The binder covered a patch of the target where a small glycine turn, flanked by hydrophobic side chains, lay between acidic residues. That target was the PAN domain of the Arabidopsis thaliana G-type lectin S-receptor-like serine/threonine-protein kinase B120, and the binder was an antibody Fv.

The target sequence: CERNISVGEDEFLTLKSVKLPDFEIPEHNLVDPEDCRERCLRNCSCNAYSLVGGIGCMIWNQDLVDLQQFEAGGSSLHIRLA

The starting antibody: VH: QVQLQQSGPRLVRPSQTLSLTCAISGDSVNKDYSVWSWIRQSPSRGLEWLGRTAYYKQFYNYYAVSVKSRITVNPDTSRNQFTLQLNSVTPEDTALYYCARELVTEDGGVYFGYWGQGTLVTVSS VL: QSALTQPASVSGSPGQSITISCTGTSSNIGRHNFGSWYQQHPDKAPKVLLYDVSKRPSGVSSRFSGSKSGNTASLTISGLQAEDQADYHCSSLASGQQRVFGGGTKLTVL

The predicted pose of the binder on its target:
């Protein structure tokens, strides 16, 4: 996977308080936000990641399906920008 | 308001299996993003996390390295409870056992927000 | 041989401030901001005071504050009161989904 030369501080858009999409790929051994983010960046197919406490890192390698936003609760979802 | 009520035997013989139950009221054991843990406390070891089951579309279990060969945490959705099984106990497993619910923070962390009342288990001949 | 190191005891007088330290490693306290603190009175279950280093749940007095520097987290109790006499435990998430605790600190209010 080729690195993003733009050095993306804005590599991800964060949506708060969401119901996470279907078809997550668990990476549960990763419990640190930066490890989860890096796992997604190193996988060219990764479109989003979320670190869910107690569960661990989750990534999505396809279009995001069945995403909903709650008024409160839920999780933060970090969506990869082009 | 979540409440955790523990039950189980207080005396277990060495080499047998310790089994404890934590009944949940005020929420479901299979609520998405819920995390349910067992913790024990002894004078010599302090607080010691043993393991947890967590629900997101299915149950995922993780156990403390120190006990992973002997422990099972079992959720039971029909009774809204989760159990601890610890096999092959020795007197060093004598402790005050707690169940707890871990609360998930928006940044991805956890903390033990709700605790059961505690069950003192003695492992002795 | 707790994964996190706390002093065994601390003491203070009513009205004073005290700080309890919790030292871990770059794999836990130093890796992220997911440390928590618990108060435990005799014969009671622990009660959370702080999560994510410094955040207080509803109902916890603002006299309790937290911080972290490097691999060491700190709990500070200001305006010490008699009812603060208790055991205090730190905790952190660690790699491989592990949760670790300190050995506990007995606070005596003189």
């Amino acid at each position: 996977c080729e690195r993003n030369i733009s050095v993306g501080e804005d590599e991800f858009l964060t949506l708060k308080s969401v119901k996470l999409p279907d078809f997550e790929i668990p990476e549960h051994n990763l419990v640190d936000p930066e490890d989860c983010r890096e796992r997604c960046l190193r996988n060219c197919s990764c479109n989003a990641y979320s670190l869910v406490g107690g569960i661990g890192c989750m990534i999505w390698n396809q279009d995001l399906v069945d995403l909903q936003q709650f008024e409160a609760g839920g999780s933060s979802l970090h969506i990869r920008l082009a | 308001q979540v409440q955790l009520q523990q039950s189980g035997p207080r005396l277990v013989r060495p080499s047998q299996t310790l089994s404890l139950t934590c009944a949940i009221s005020g929420d479901s054991v299979n609520k998405d993003y819920s995390v349910w843990s067992w913790i024990r406390q002894s004078p010599s070891r302090g607080l010691e996390w043993l393991g947890r089951t967590a629900y997101y579309k299915q149950f995922y279990n993780y156990y403390a390295v120190s006990v992973k060969s002997r422990i099972t945490v079992n959720p039971d959705t029909s009774r809204n409870q989760f159990t601890l099984q610890l096999n092959s106990v020795t007197p060093e497993d004598t402790a005050l056992y707690y169940c707890a619910r871990e609360l998930v923070t928006e940044d991805g962390g956890v903390y033990f927000g709700y605790w059961g009342q505690g069950t003192l288990v003695t492992v002795s001949s | 041989q707790s994964a996190l190191t706390q002093p065994a005891s601390v003491s203070g007088s009513p009205g004073q401030s005290i700080t309890i330290s919790c030292t871990g490693t770059s794999s836990n306290i130093g890796r992220h901001n997911f440390g928590s603190w618990y108060q435990q009175h005799p014969d009671k279950a622990p009660k959370v005071l702080l999560y994510d280093v410094s955040k207080r749940p509803s109902g916890v007095s603002s006299r309790f504050s937290g911080s972290k520097s490097g691999n060491t987290a700190s709990l500070t109790i200001s305006g010490l009161q008699a009812e603060d006499q208790a055991d205090y435990h730190c905790s952190s998430l660690a790699s491989g989904q592990q949760r670790v605790f300190g050995g506990g600190t007995k606070l005596t209010v003189l």

Nothing here was measured; every structure and outcome was predicted. Numbering ran sequentially along each chain, and residues without a chain label are the target's.

At the start, the heavy chain surrounded the G53–G54 turn and reached D22 and E24, while the light chain covered the stretch from H28 to D35. This antibody served as the first lead.

## Design 1

We began with heavy-chain Y33F and light-chain R31S. The tyrosine had rested against V52, and the arginine had touched D32 and formed a salt bridge with D35. Predicted affinity was essentially unchanged, so neither edit was kept. The phenylalanine reached L20 as well as V52, while the serine retained only D32. New hydrogen bonds from heavy-chain CDR3 may have offset the lost salt bridge.

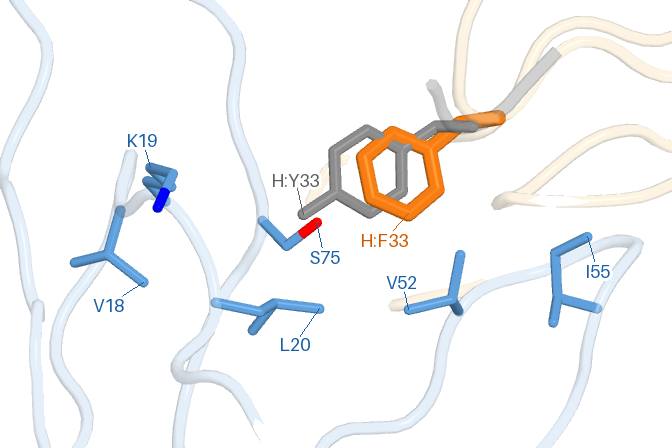
Heavy-chain Y33F beside L20 and V52, with the old side chain gray, the new one orange and target residues blue. Here and below, any dashes link polar atoms that lie close in one sampled model; some don't hold up in repeat predictions, and the text doesn't count them.

## Design 2

Next came heavy-chain V104T with light-chain H32R/A94S. The valine had sat against G53, while the histidine grazed D32 and the alanine V31. Put simply, the binder was expected to stick about as before, and the current lead stayed. The threonine hydrogen-bonded to the G54 backbone and the arginine paired with D32 and E34, but heavy-chain K57 lost its salt bridge to E24, perhaps cancelling the gains.

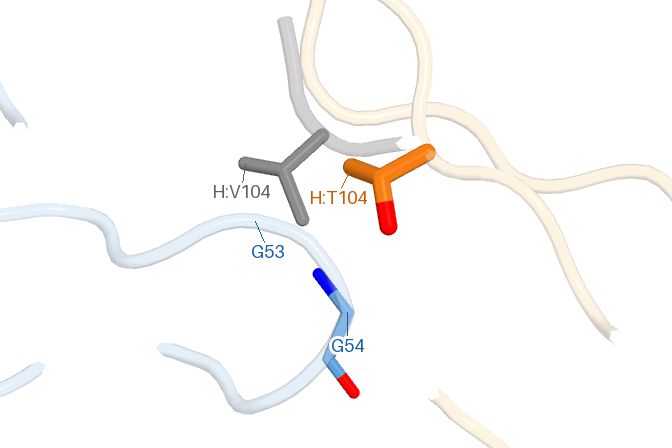
Heavy-chain V104T beside G53 and G54.

## Design 3

Heavy-chain V104T was then tried alone, again replacing the valine against G53. This variant was a stronger predicted binder and became the current lead. The threonine simply touched G53 too, so the contacts did not explain the gain. A hydroxyl on a valine-sized side chain may have suited the turn's exposed backbone.

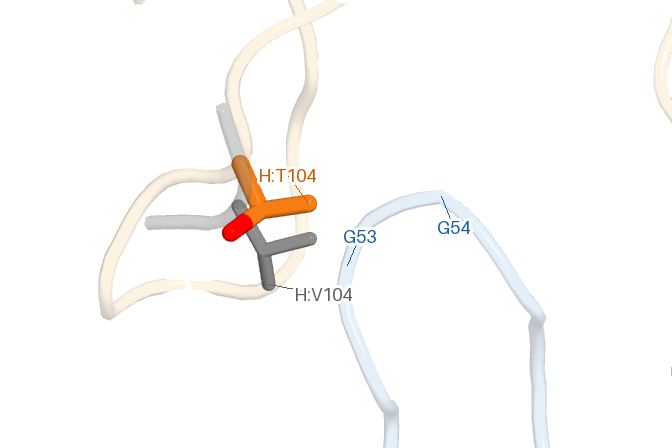
Heavy-chain V104T at the G53–G54 turn.

## Design 4

In light-chain S95R/Q97N, the serine had brushed N29 and V31, and the glutamine had touched V31 and hydrogen-bonded to the H28 and I55 backbones. Computed affinity stayed about level, and the pair was dropped. The asparagine preserved both bonds, suggesting that a shorter amide sufficed, while the arginine found no lasting partner.

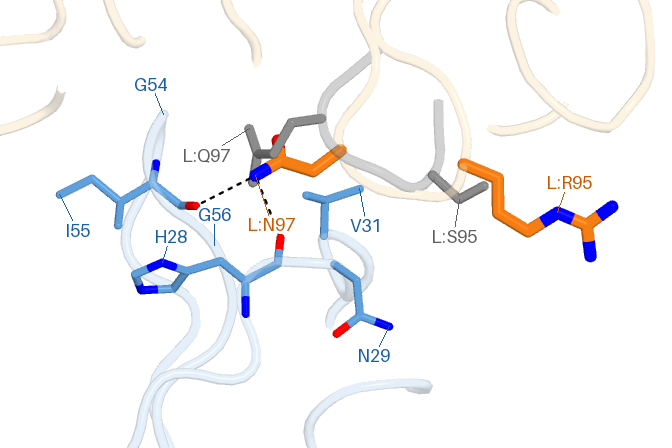
Light-chain S95R/Q97N with H28, N29, V31 and I55.

## Design 5

Light-chain Q97N returned at that backbone-bonding position, now with heavy-chain F112E, whose phenylalanine had made no stable target contact. Simply put, the pair was predicted to make the binder stick far more tightly, and both edits entered the current lead. The glutamate also stayed off the target, and the asparagine kept only the I55 bond, although heavy-chain R52 and heavy-chain A54 settled against G54. These contacts hardly explained so large a gain. Heavy-chain CDR3 may have shifted, but neither edit was tested alone.

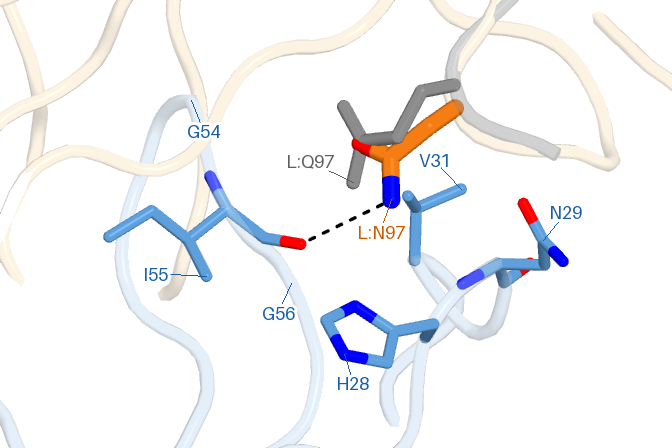
Light-chain Q97N with H28, V31 and I55.

## Design 6

Light-chain G96N replaced a glycine whose backbone had hydrogen-bonded to that of N29. The variant was modelled as about as effective a binder as the current lead and was set aside. The asparagine leaned on N29 and the backbone bond disappeared, apparently an even trade.

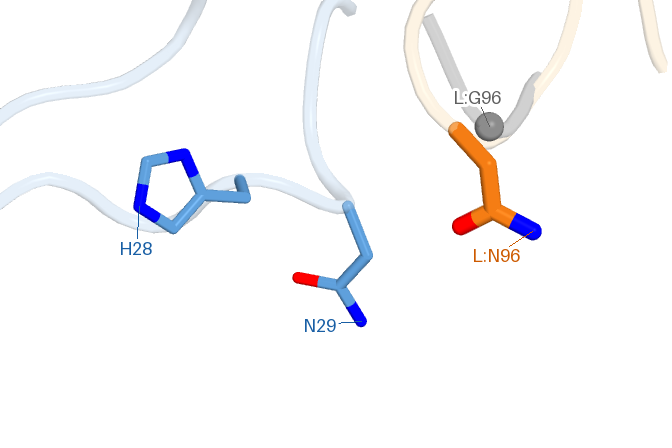
Light-chain G96N beside H28 and N29.

## Design 7

Here heavy-chain E102L/E106D joined light-chain R99S. Of the three, only heavy-chain E106 had steadily engaged the target, bonding to S17 and S76 and lying along G73 to S75. Predicted affinity fell, and the edits were discarded. The aspartate kept just a backbone bond to S76, the leucine skimmed G54, and the serine made no steady contact. Aspartate was plausibly too short to reach S17, though the other edits may have contributed.

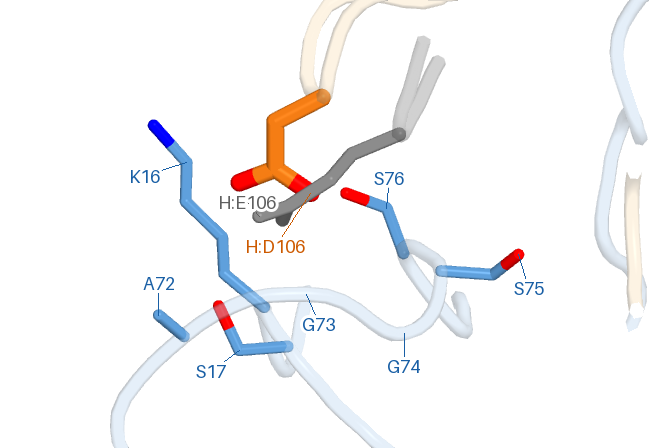
Heavy-chain E106D with S17 and G73 to S76.

## Design 8

Light-chain R31S/H32R/G96N changed the arginine paired with D35, the histidine grazing D32 and the glycine bonded to N29. In short, the binder was expected to hold less tightly, so the current lead remained. The new arginine paired with D32 and bonded to the V31 backbone, but the serine and asparagine scarcely reached the target. Losing the D35 and N29 bonds together may have outweighed that gain.

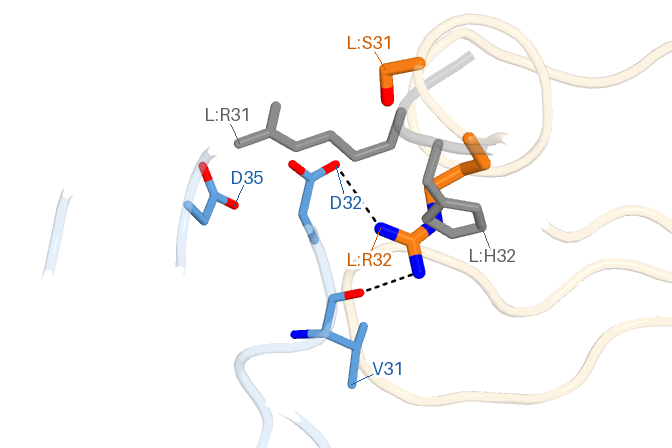
Light-chain R31S/H32R with V31, D32 and D35.

## Design 9

Heavy-chain T104N altered the threonine resting on G53. This variant was a weaker predicted binder than the current lead and was not kept. The asparagine added a hydrogen bond to the G53 backbone, yet heavy-chain Y33 let go of G74 and S75, and heavy-chain A54 left G54. The longer side chain may have bought its bond by disturbing the surrounding fit.

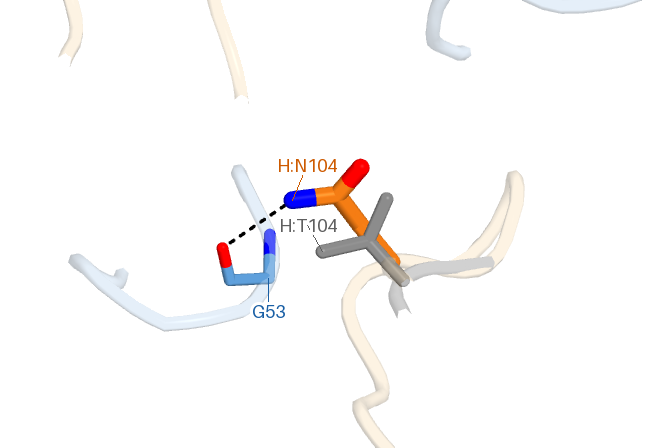
Heavy-chain T104N beside G53.

## Design 10

Heavy-chain G108M came with light-chain L93D/S95Q. The old contacts had all been faint: glycine with L51 to G53, leucine with V31 and serine with N29. Computed affinity dropped sharply, and the current lead stood. The methionine met P33, while both light-chain positions lost touch with the target. Added bulk could have distorted the glycine's loop, and a charge probably suited hydrophobic V31 poorly, but these effects were not separated.

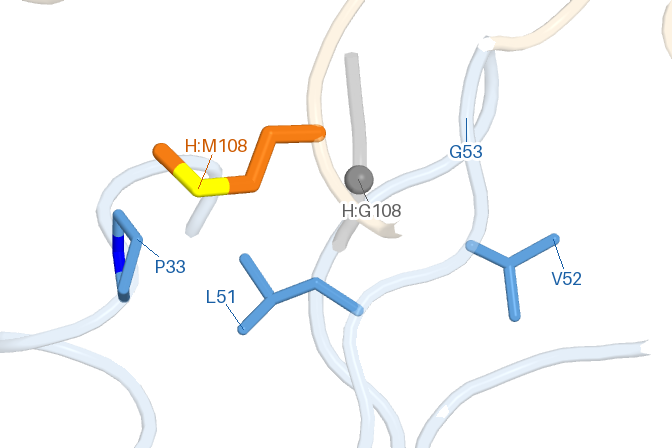
Heavy-chain G108M with P33 and L51 to G53.

## Design 11

Heavy-chain K31P replaced a lysine with no steady target contact, while light-chain G96N again replaced the glycine bonded to N29. In plain terms, the modelled binder stuck much as before, and neither edit advanced. The proline stayed clear of the target, and the asparagine once more swapped the backbone bond for packing against N29, seemingly at little cost.

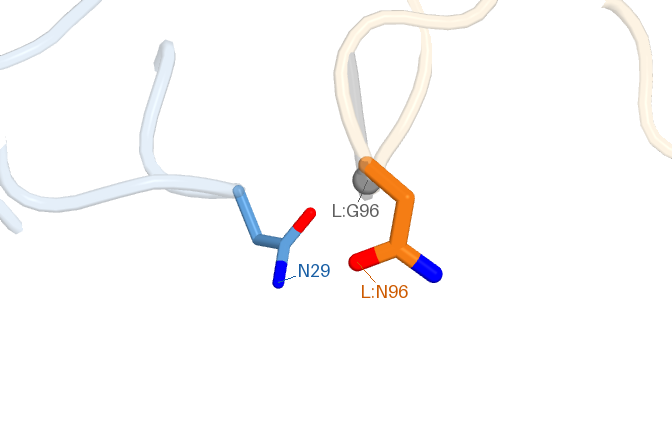
Light-chain G96N beside N29.

## Design 12

Light-chain H32R/A94I/G96N revisited the histidine near D32, the alanine near V31 and the glycine bonded to N29. This variant was a slightly stronger predicted binder and became the current lead. The arginine formed a salt bridge with D32, the isoleucine only brushed V31, and the asparagine now lay against N29 with the backbone bond intact. Unlike design 8, this one retained light-chain R31, so adjacent arginines could serve D35 and D32. That may have helped, although the isoleucine also distinguished the two designs.

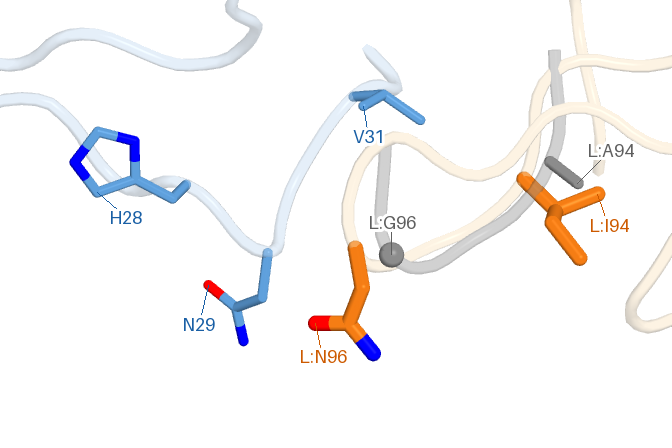
Light-chain A94I/G96N with H28, N29 and V31.

## Design 13

Heavy-chain A54L accompanied light-chain N33Y/L93F. The alanine had fitted against G54 and I55, the asparagine had hydrogen-bonded to D32 and E34, and the leucine had touched V31. Predicted affinity was greatly reduced, and all three were dropped. The new leucine and phenylalanine kept their positions' partners, but the tyrosine exchanged the hydrogen bonds for contact with V31 and P33. Lost polar bonds and crowding by three larger side chains were both plausible causes.

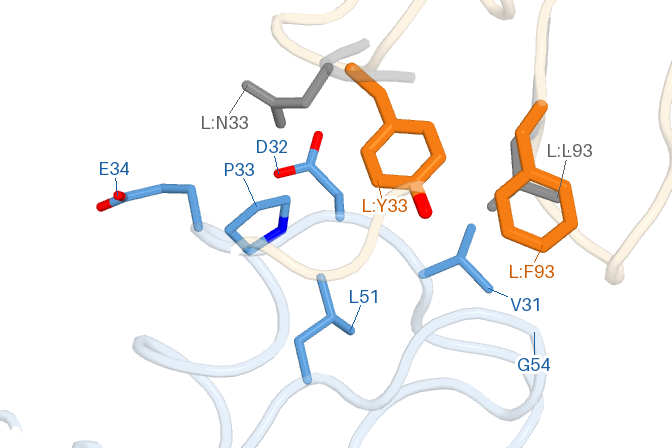
Light-chain N33Y/L93F with V31 to E34.

## Design 14

Heavy-chain E106T/V110H was combined with light-chain L93F. The glutamate had gripped S17 and G73 to S76, the valine had covered G53 and G54, and the leucine had met V31. Put simply, this binder was expected to stick far less tightly, and the current lead held. The threonine retained only S75 and S76, and the phenylalanine lost V31. The histidine's new bond to the G54 backbone apparently could not compensate.

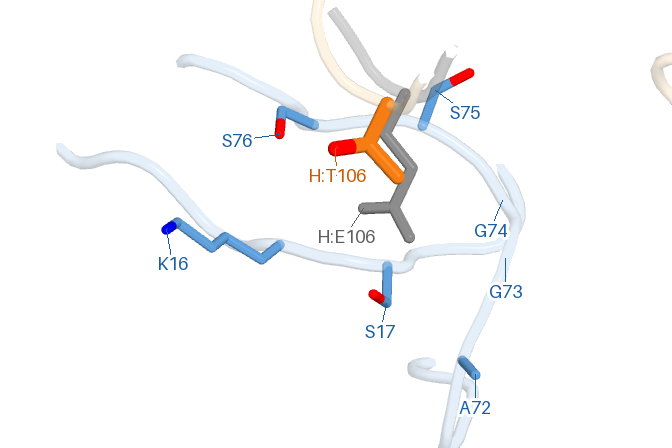
Heavy-chain E106T with S17, G73, S75 and S76.

## What the predictions favored

Design 12 was the best overall, predicted to bind far better than the start, with a confidently modelled interface. It carried heavy-chain V104T/F112E and light-chain H32R/A94I/G96N/Q97N.

Its sequence: VH: QVQLQQSGPRLVRPSQTLSLTCAISGDSVNKDYSVWSWIRQSPSRGLEWLGRTAYYKQFYNYYAVSVKSRITVNPDTSRNQFTLQLNSVTPEDTALYYCARELTTEDGGVYEGYWGQGTLVTVSS VL: QSALTQPASVSGSPGQSITISCTGTSSNIGRRNFGSWYQQHPDKAPKVLLYDVSKRPSGVSSRFSGSKSGNTASLTISGLQAEDQADYHCSSLISNNQRVFGGGTKLTVL

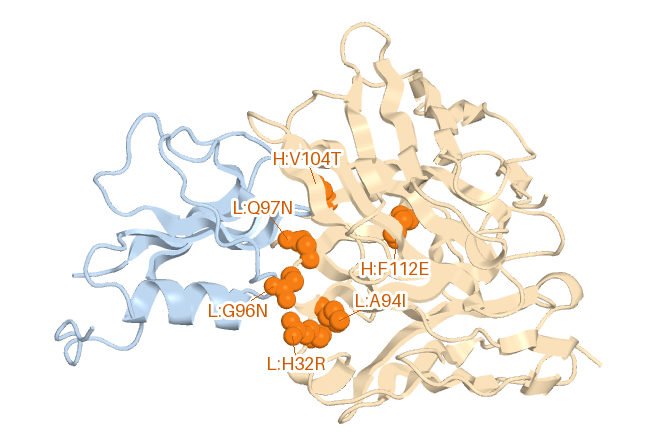
The final complex, with the target pale blue, the binder pale orange and side chains that differ from the start as orange spheres.

On the heavy chain, the predictions favored compact side chains around the glycine turn: alanine at position 54, valine at 110 and, most directly supported, threonine at 104. Heavy-chain E106 offered the long polar reach to S17, and heavy-chain K57 the positive charge for D22 and E24. Heavy-chain tyrosines 33, 56, 60 and 62 covered L20, H28, V52 and I55, and every design predicted to be weaker lost the bond from heavy-chain Y33 to S75.

On the light chain, they favored arginines at 31 and 32 and asparagine at 33 facing the acidic patch, leucine at 93 against V31, and an amide at 97 for the target backbone. The largest gain came from heavy-chain F112E and light-chain Q97N together, so that pair was worth keeping intact.

The predictions argued against asparagine at heavy-chain 104 and, less certainly because the edits came in groups, against shortening heavy-chain E106, adding bulk around the turn, or replacing light-chain N33 or light-chain L93. An extra hydrogen bond was a poor guide by itself, and the favored designs preserved most of the surrounding fit.